The starting design is a 121-residue nanobody that sits against a largely helical face of a Pseudomonas phage tail assembly chaperone. Every structure and binding outcome here comes from computation, and none has been checked by experiment.

Target sequence: MAKFTIAQDPTFTKKVKIPRIGRDPVEVGFTFKYRTQSEVADLISKWGKRRQEVAEKVGEPELVETVRARLDLEGSELLEIVEAWEFDDELCHASAVALCESVQGLFARISADYFDALKAERLGN

Starting nanobody: QVQLQESGGGLVQAGGSLRLSCTYSGQTFSFLFVGWFRQAPGKERETVATIALIIDLTQYADAVKGRFTISRDNAKDTVYLEMNSLKPEDTAVYYCASLYNPSSIGRASNWGQGTQVTVSS

Backbone model:
């Protein structure tokens, strides 16, 4: 009778600290998709290709067009790592974009926390 | 839009050490890697080392493995190249560049202006 398997659970949860203007940050639970090392490499390659393609198509845009294109990319990338969250908003592309737009640099922080959490010494935090 | 600035070049004796810095700013679509490249007089530009900005991944050219170390400090938007056991053949202009993919020298999206490293015998 096997008591353990090599396969990891398909998701894991972490609290993410969300800054708020003029108030204390809140900690919001996120359910993230587990990825193996090979799957992380594939994801990062996919993100690189997509980001390069969008940057090339946008050319020399107005500043606001550039910001919107970046947030659209970040919203899509957020959906690729997040399966569920504790916001009242339904998890979808529009709400993922809205979250990334609401706090400057938030996607960079969330994605860094996600990849760091996939390391063995960080699982279960 | 991305601006990269190298610093820390200079003249050093063979066997010596030098630390280069690359500070970047102005990114609109976040590149995922930074690379150090070098070009000696009369030679083509070659990859020295690359580092991912989000995950623990570095790559080195065979000629520098064990002697050079690439590292990053994301809080300062800076990537470093620590060069030890320098040889005259390491003499070159060193450039940093933003990358979406670490595997190709021709795919750098933006380049710095370069910093000269000269290793005397």
């Amino acid at each position: 009778m096997a008591k353990f398997t090599i396969a990891q659970d398909p998701t894991f949860t972490k609290k993410v600290k969300i800054p708020r203007i003029g108030r204390d940050p809140v900690e919001v639970g996120f359910t993230f998709k587990y990825r193996t090392q090979s799957e992380v490499a594939d994801l990062i390659s996919k993100w690189g290709k997509r980001r390069q393609e969008v940057a090339e198509k946008v050319g020399e845009p107005e500043l606001v067009e550039t910001v919107r294109a970046r947030l659209d990319l970040e919203g899509s990338e957020l959906l690729e790592i997040v399966e569920a969250w504790e916001f009242d908003d339904e998890l979808c592309h529009a709400s993922a974009v809205a979250l990334c737009e609401s706090v400057q640099g938030l996607f960079a922080r969330i994605s860094a926390d996600y990849f760091d959490a996939l390391k063995a010494e960080r699982l279960g935090n | 839009q991305v601006q990269l600035q190298e610093s820390g070049g200079g003249l050093v004796q063979a066997g010596g050490s030098l630390r280069l810095s690359c500070t970047y700013s102005g990114q609109t679509f976040s590149f995922l890697f930074v690379g150090w490249f070098r070009q000696a007089p009369g030679k083509e530009r070659e990859t020295v080392a690359t580092i991912a900005l989000i995950i623990d991944l570095t790559q080195y050219a065979d000629a520098v493995k064990g002697r050079f170390t690439i590292s990053r400090d994301n809080a300062k938007d800076t990537v470093y190249l620590e060069m030890n056991s320098l040889k005259p053949e390491d003499t070159a202009v060193y450039y940093c560049a933003s990358l979406y993919n670490p595997s190709s020298i021709g795919r750098a999206s933006n380049w710095g202006q370069g910093t000269q490293v000269t290793v005397s015998s």

Numbering runs sequentially along each chain and follows no antibody scheme. In the nanobody's CDR1, Thr28 meets the target's Thr66, and Phe29 lies among Val54, Ala55, Ala69, Arg70 and Leu73. Ser30 makes a backbone hydrogen bond with the target's Arg51, while Leu32 and Phe33 rest on its Trp47 and Ile44. From CDR2, Ile54 and Ile55 reach the target's Phe115, and Asp56 pairs with its Lys119. From CDR3, Tyr100 covers the target's Gly48, Arg51 and Gln52. Each variant is built on and compared with the working design, the best one so far.

D56M replaces the CDR2 aspartate that forms a salt bridge with the target's Lys119. The variant is predicted to bind worse, and it cannot be placed reliably on the target. Methionine is uncharged, so the loss of that ion pair is a plausible cause.

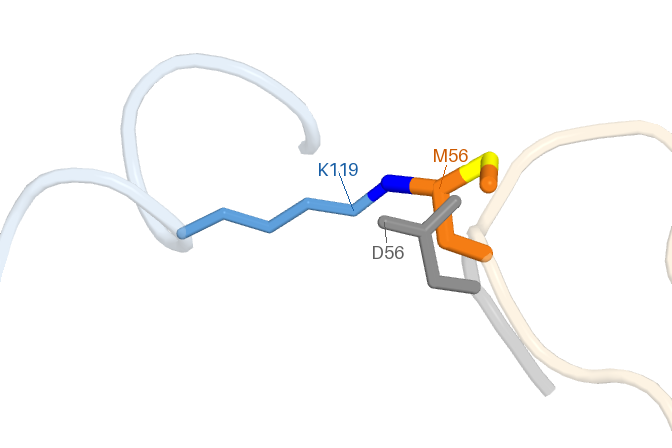
D56M beside the target's Lys119, with the old side chain in gray, the new one in orange and target residues in blue. Throughout, dashed lines are the polar contacts of just the one model drawn; a bond that most other predictions lack is treated as absent in the text.

F33I+I55W changes the phenylalanine on the target's Ile44 and the isoleucine against its Val40 and Phe115. Together the substitutions are expected to reduce affinity. No dependable binding mode emerges. Both positions stay hydrophobic, but one shrinks and the other grows considerably, so the trouble may be shape.

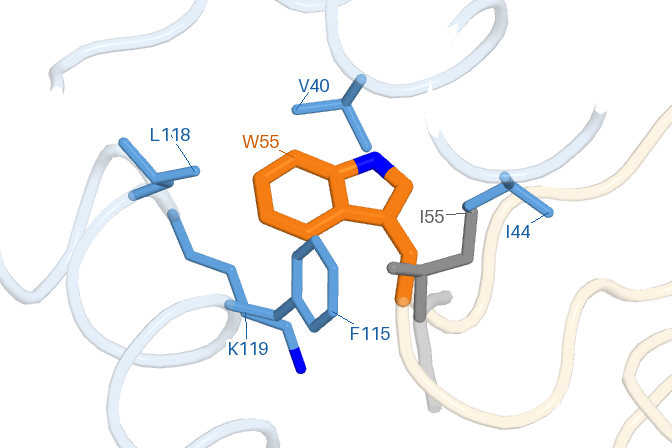
I55W with the target's Val40, Ile44, Phe115, Leu118 and Lys119.

In F33R+I54T+D56S, the outgoing residues contact the target's Ile44, Phe115 and Lys119, respectively. This combination is predicted to be deleterious and leaves the nanobody's position uncertain. Bringing polar groups to a greasy surface could be costly, as could giving up the salt bridge, and the effects cannot be separated.

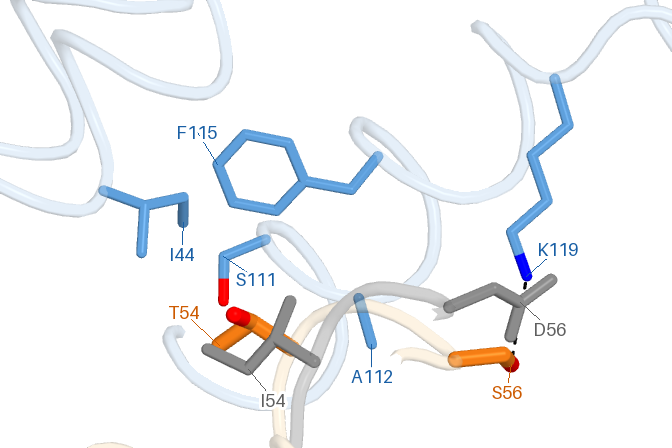
I54T and D56S near the target's Ile44, Ser111, Ala112, Phe115 and Lys119.

F33G+D56Y also alters the ring on the target's Ile44 and the partner of its Lys119. The pair is predicted to diminish binding, with no trustworthy complex to inspect. Glycine offers no side chain to cover Ile44, and tyrosine lacks the aspartate's charge; either might be responsible.

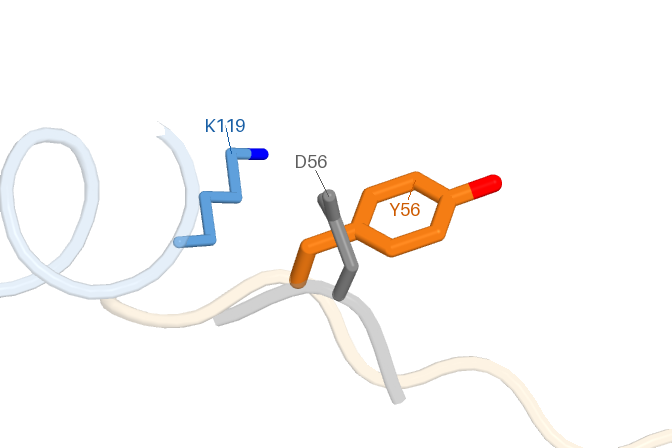
D56Y next to the target's Lys119.

T28Q+Y100D involves the CDR1 threonine touching the target's Thr66 and the CDR3 tyrosine spread over Gly48, Arg51 and Gln52. Affinity is expected to fall, and the docking is unresolved. A small glycine leaves room on a helix for a flat ring, and aspartate probably cannot fill that space, though the change at position 28 may contribute.

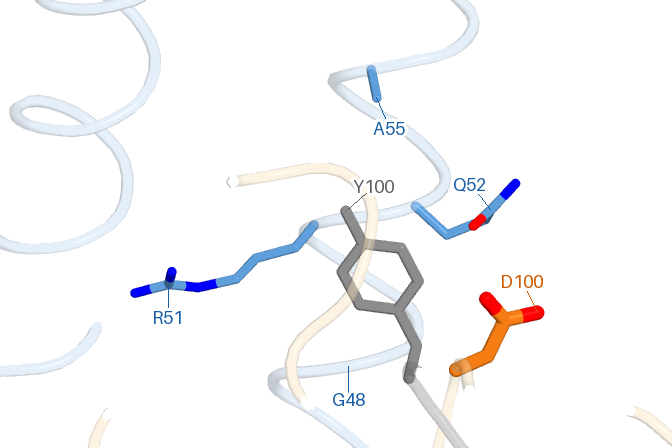
Y100D with the target's Gly48, Arg51, Gln52 and Ala55.

D56G+L57S swaps the aspartate paired with the target's Lys119 and a neighboring leucine that has no persistent target contact. The result is predicted to bind worse and has no well-defined placement. Besides removing the charge, these small residues could loosen CDR2. The starting sequence remains the working design.

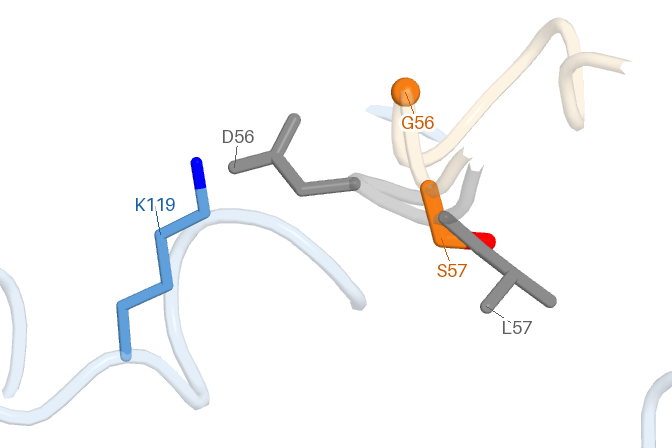
D56G and L57S near the target's Lys119, with the variant laid onto the earlier design's pose.

L32R puts arginine in place of the CDR1 leucine resting on the target's Trp47. The substitution is predicted to be deleterious. The modelled complex becomes unreliable, perhaps because a long, positively charged side chain is a poor match for a hydrophobic spot close to the target's own Arg51.

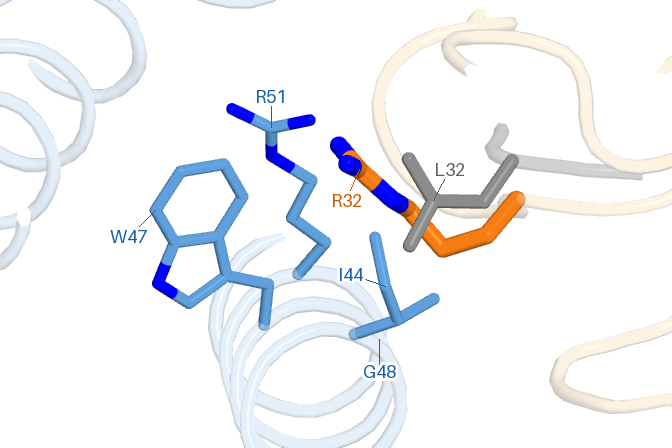
L32R among the target's Ile44, Trp47, Gly48 and Arg51.

I54L+N101Q changes the CDR2 isoleucine on the target's Phe115 and a CDR3 asparagine with no lasting contact. This variant is expected to enhance affinity and becomes the working design. Leu54 keeps Phe115 and also reaches the target's Ile44 and Trp47, while Gln101 grazes Lys49 and Gln52. Leucine branches farther from the backbone than isoleucine, which may suit this hydrophobic cluster, but neither substitution is tested alone.

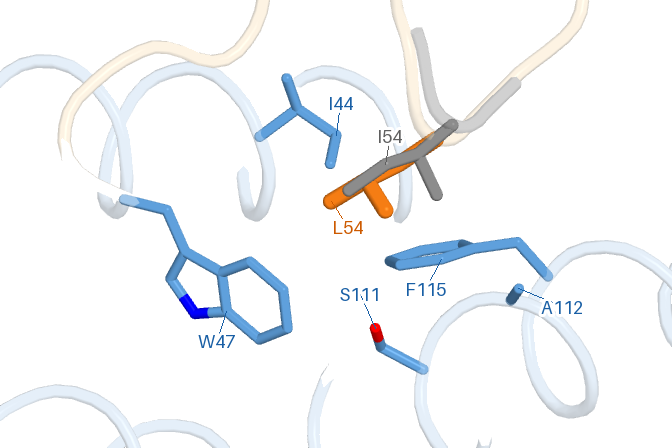
I54L with the target's Ile44, Trp47, Ser111, Ala112 and Phe115.

F33Y adds a hydroxyl to the CDR1 ring lying against the target's Ile44. It is predicted to diminish binding and is set aside. Tyr33 still rests on Ile44, so the contacts do not explain the difference.

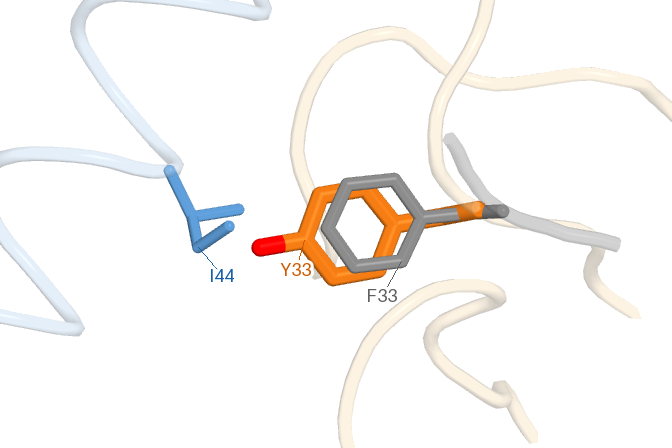
F33Y against the target's Ile44.

T28M+F33Y+A52V combines that same substitution over the target's Ile44 with changes to Thr28, which by now only brushes the target's Arg70, and Ala52, a CDR2 residue with no regular contact. The trio is predicted to bind far better, and all of it enters the working design. Met28 lies across the target's Ala55, Val58 and Thr66, and Val52 joins Tyr33 on Ile44. The nanobody's Ile55 trades the target's Val40 for Ile44, and its Gln101 settles against Gly48 and Lys49. Broader nonpolar coverage is a likely reason. Since F33Y was unfavorable alone, the gain probably depends on one or both of the other substitutions.

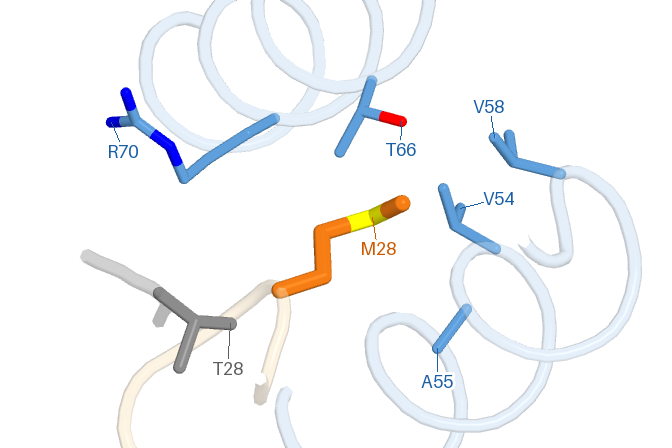
T28M with the target's Val54, Ala55, Val58, Thr66 and Arg70.

S104N lengthens a CDR3 serine that makes glancing contact with the target's Gln52. The substitution is predicted to be roughly neutral, so the serine stays. Asn104 does form a hydrogen bond with Gln52, but such a bond may merely replace those that both amides would otherwise make with water.

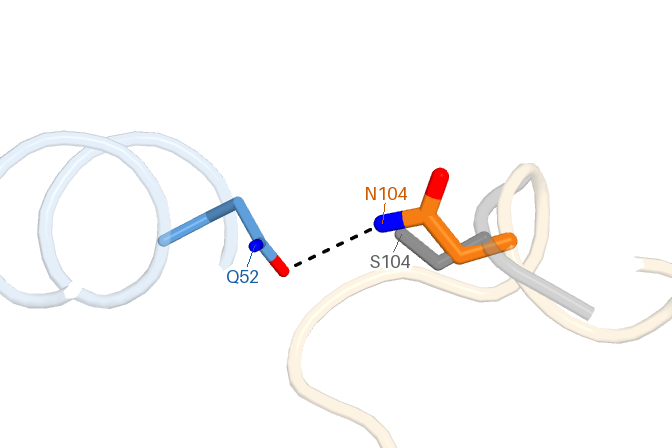
S104N beside the target's Gln52.

L32P+L54A replaces the leucines that share the target's Ile44 and Trp47, with Leu32 also meeting Arg51 and Leu54 meeting Phe115. The pair is expected to reduce affinity sharply. Pro32 only skims Ile44, Gly48 and Arg51, and Ala54 retains just Phe115, so neither covers Trp47. In CDR3, Tyr100 gains the target's Ala55, and Gln101 exchanges its close fit against Gly48 and Gln52 for a hydrogen bond to Gln52. The lost hydrophobic burial probably outweighs these additions, and proline may also distort CDR1.

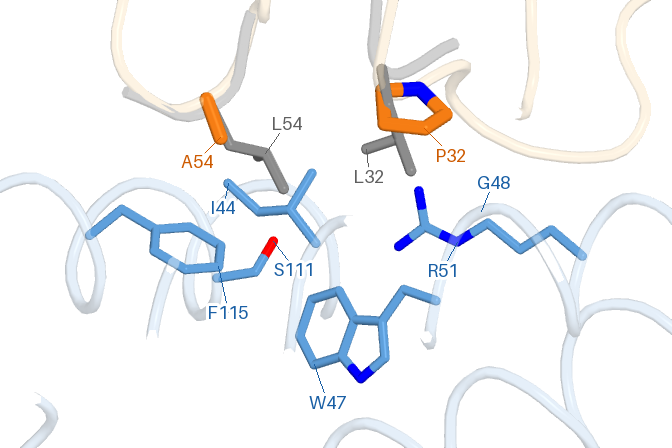
L32P and L54A with the target's Ile44, Trp47, Gly48, Arg51, Ser111 and Phe115.

V34A trims a CDR1 valine that makes no consistent contact with the target. It is predicted to be beneficial and is carried into the working design. Ala34 makes no such contact either, so any effect is presumably indirect, perhaps through the way the loop sits on the nanobody's core.

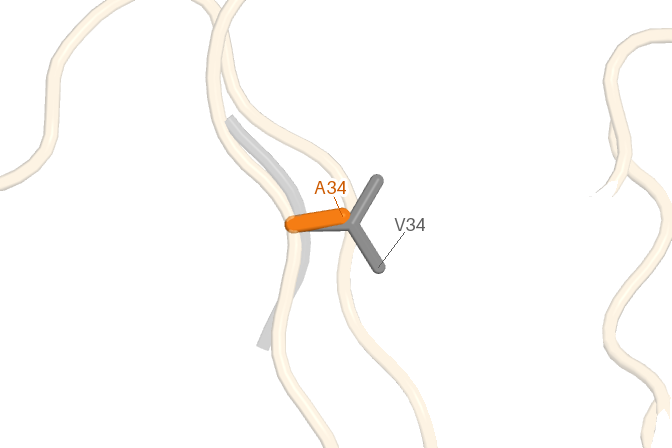
V34A, with no target residue close enough to be drawn.

L32V shortens the leucine nestled against the target's Ile44, Trp47 and Arg51. Binding is predicted to worsen. Val32 loses Trp47 and touches Ile44, Gly48 and Arg51 only lightly. The nanobody's Tyr33 also comes off Ile44 and its Gln101 off Gly48, although Phe29 picks up Ala55 and Gln101 hydrogen bonds to Gln52. Hydrophobicity alone appears insufficient here without leucine's reach.

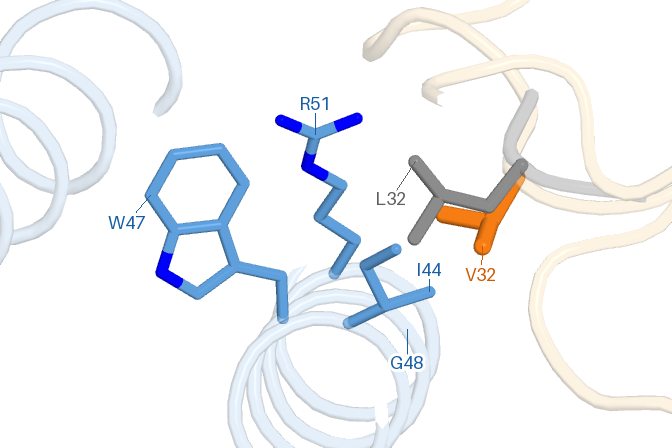
L32V near the target's Ile44, Trp47, Gly48 and Arg51.

F29Y+I55L+Y100D touches every CDR. Phe29 sits among the target's Arg51, Val54, Arg70 and Leu73, Ile55 meets Ile44 and Phe115, and Tyr100 covers Gly48, Arg51 and Gln52. The variant is predicted to bind far worse, and no credible docking is found. Y100D was also part of an earlier variant that could not be placed, which makes it a suspect, but a hydroxyl in the pocket around position 29 or the reshaped residue 55 could matter too.

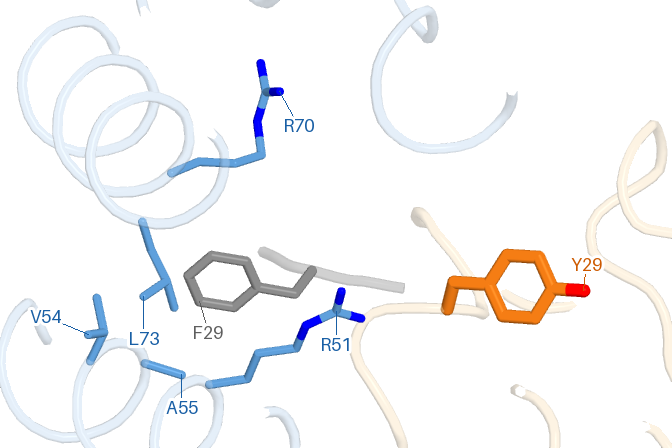
F29Y with the target's Arg51, Val54, Ala55, Arg70 and Leu73, the variant laid onto the earlier design's pose.

M28Q+F29V+Q101W changes the methionine on the target's Ala55, Val58 and Thr66, the phenylalanine in the adjoining pocket, and the glutamine along Gly48, Lys49 and Gln52. A large drop in affinity is expected, and the binding mode is again undefined. Glutamine makes position 28 more polar, valine probably underfills the pocket, and tryptophan may crowd the helix. Their individual shares are unknown.

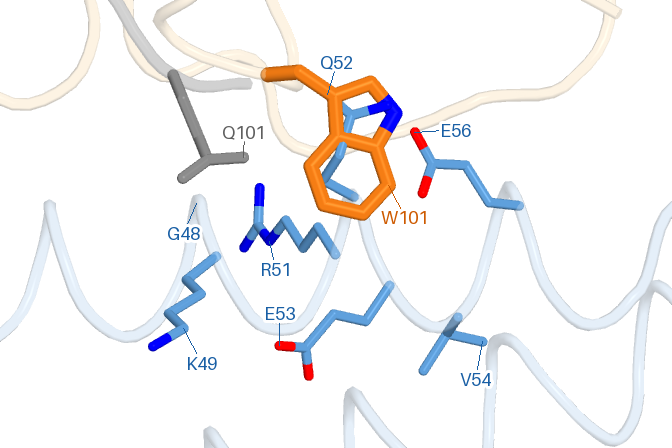
Q101W near the target's Gly48, Lys49, Arg51, Gln52, Glu53, Val54 and Glu56, the variant laid onto the earlier design's pose.

L32R is tried again in the current working design, where Leu32 contacts the target's Ile44, Trp47 and Arg51. It is predicted to be strongly deleterious, leaving no reliable pose. The changes accumulated around this position evidently do not make a charge acceptable, which fits a site that needs a snug nonpolar side chain.

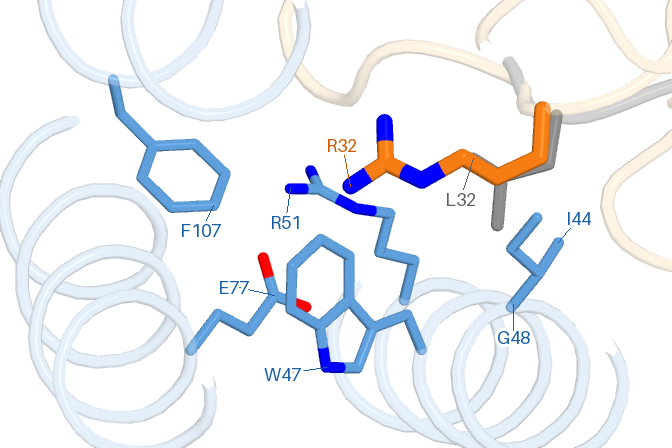
L32R with the target's Ile44, Trp47, Gly48, Arg51, Glu77 and Phe107.

The best design overall is therefore the working design carrying T28M+F33Y+V34A+A52V+I54L+N101Q. It is predicted to bind far better than the start, and its interface is modelled with confidence.

Final nanobody: QVQLQESGGGLVQAGGSLRLSCTYSGQMFSFLYAGWFRQAPGKERETVATIVLLIDLTQYADAVKGRFTISRDNAKDTVYLEMNSLKPEDTAVYYCASLYQPSSIGRASNWGQGTQVTVSS

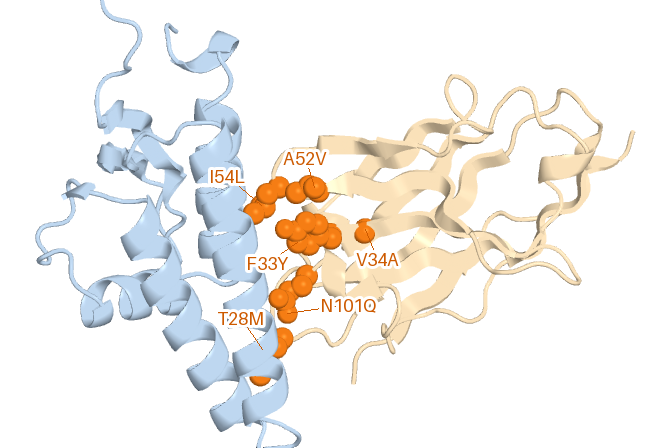
The whole final complex, with the target in pale blue, the nanobody in pale orange and the side chains that differ from the start as orange spheres.

Above all, the predictions favor close hydrophobic coverage of the target's Ile44, Trp47 and Phe115. The nanobody supplies it with leucines at 32 and 54, supported by Tyr33, Val52 and Ile55. Position 32 has the clearest evidence, since both valine and arginine lower predicted affinity on their own. Tyrosine at 33 is favored only in the company of Met28 and Val52.

Farther along the site, the favored design lays a flexible, nonpolar Met28 over the target's Ala55 and Val58 and sets aromatic Phe29 between Val54 and Leu73. Tyr100 and Gln101 flank the target's Gly48 and Gln52. Most support for these choices comes from combined substitutions. Hydrogen bonds from the nanobody's Ser30 backbone to Arg51 and from its Gln1 to Glu60 complete the interface, and a small alanine is preferred at position 34, away from the target. Asp56 is worth keeping, as every variant lacking it is predicted to bind worse, although its salt bridge is not among the final contacts.

The predictions argue against putting charge into the hydrophobic patch, shrinking the side chains that fill it, giving up the rings at 29 and 100, or counting on an extra hydrogen bond to the target's Gln52 to make up for lost nonpolar contact.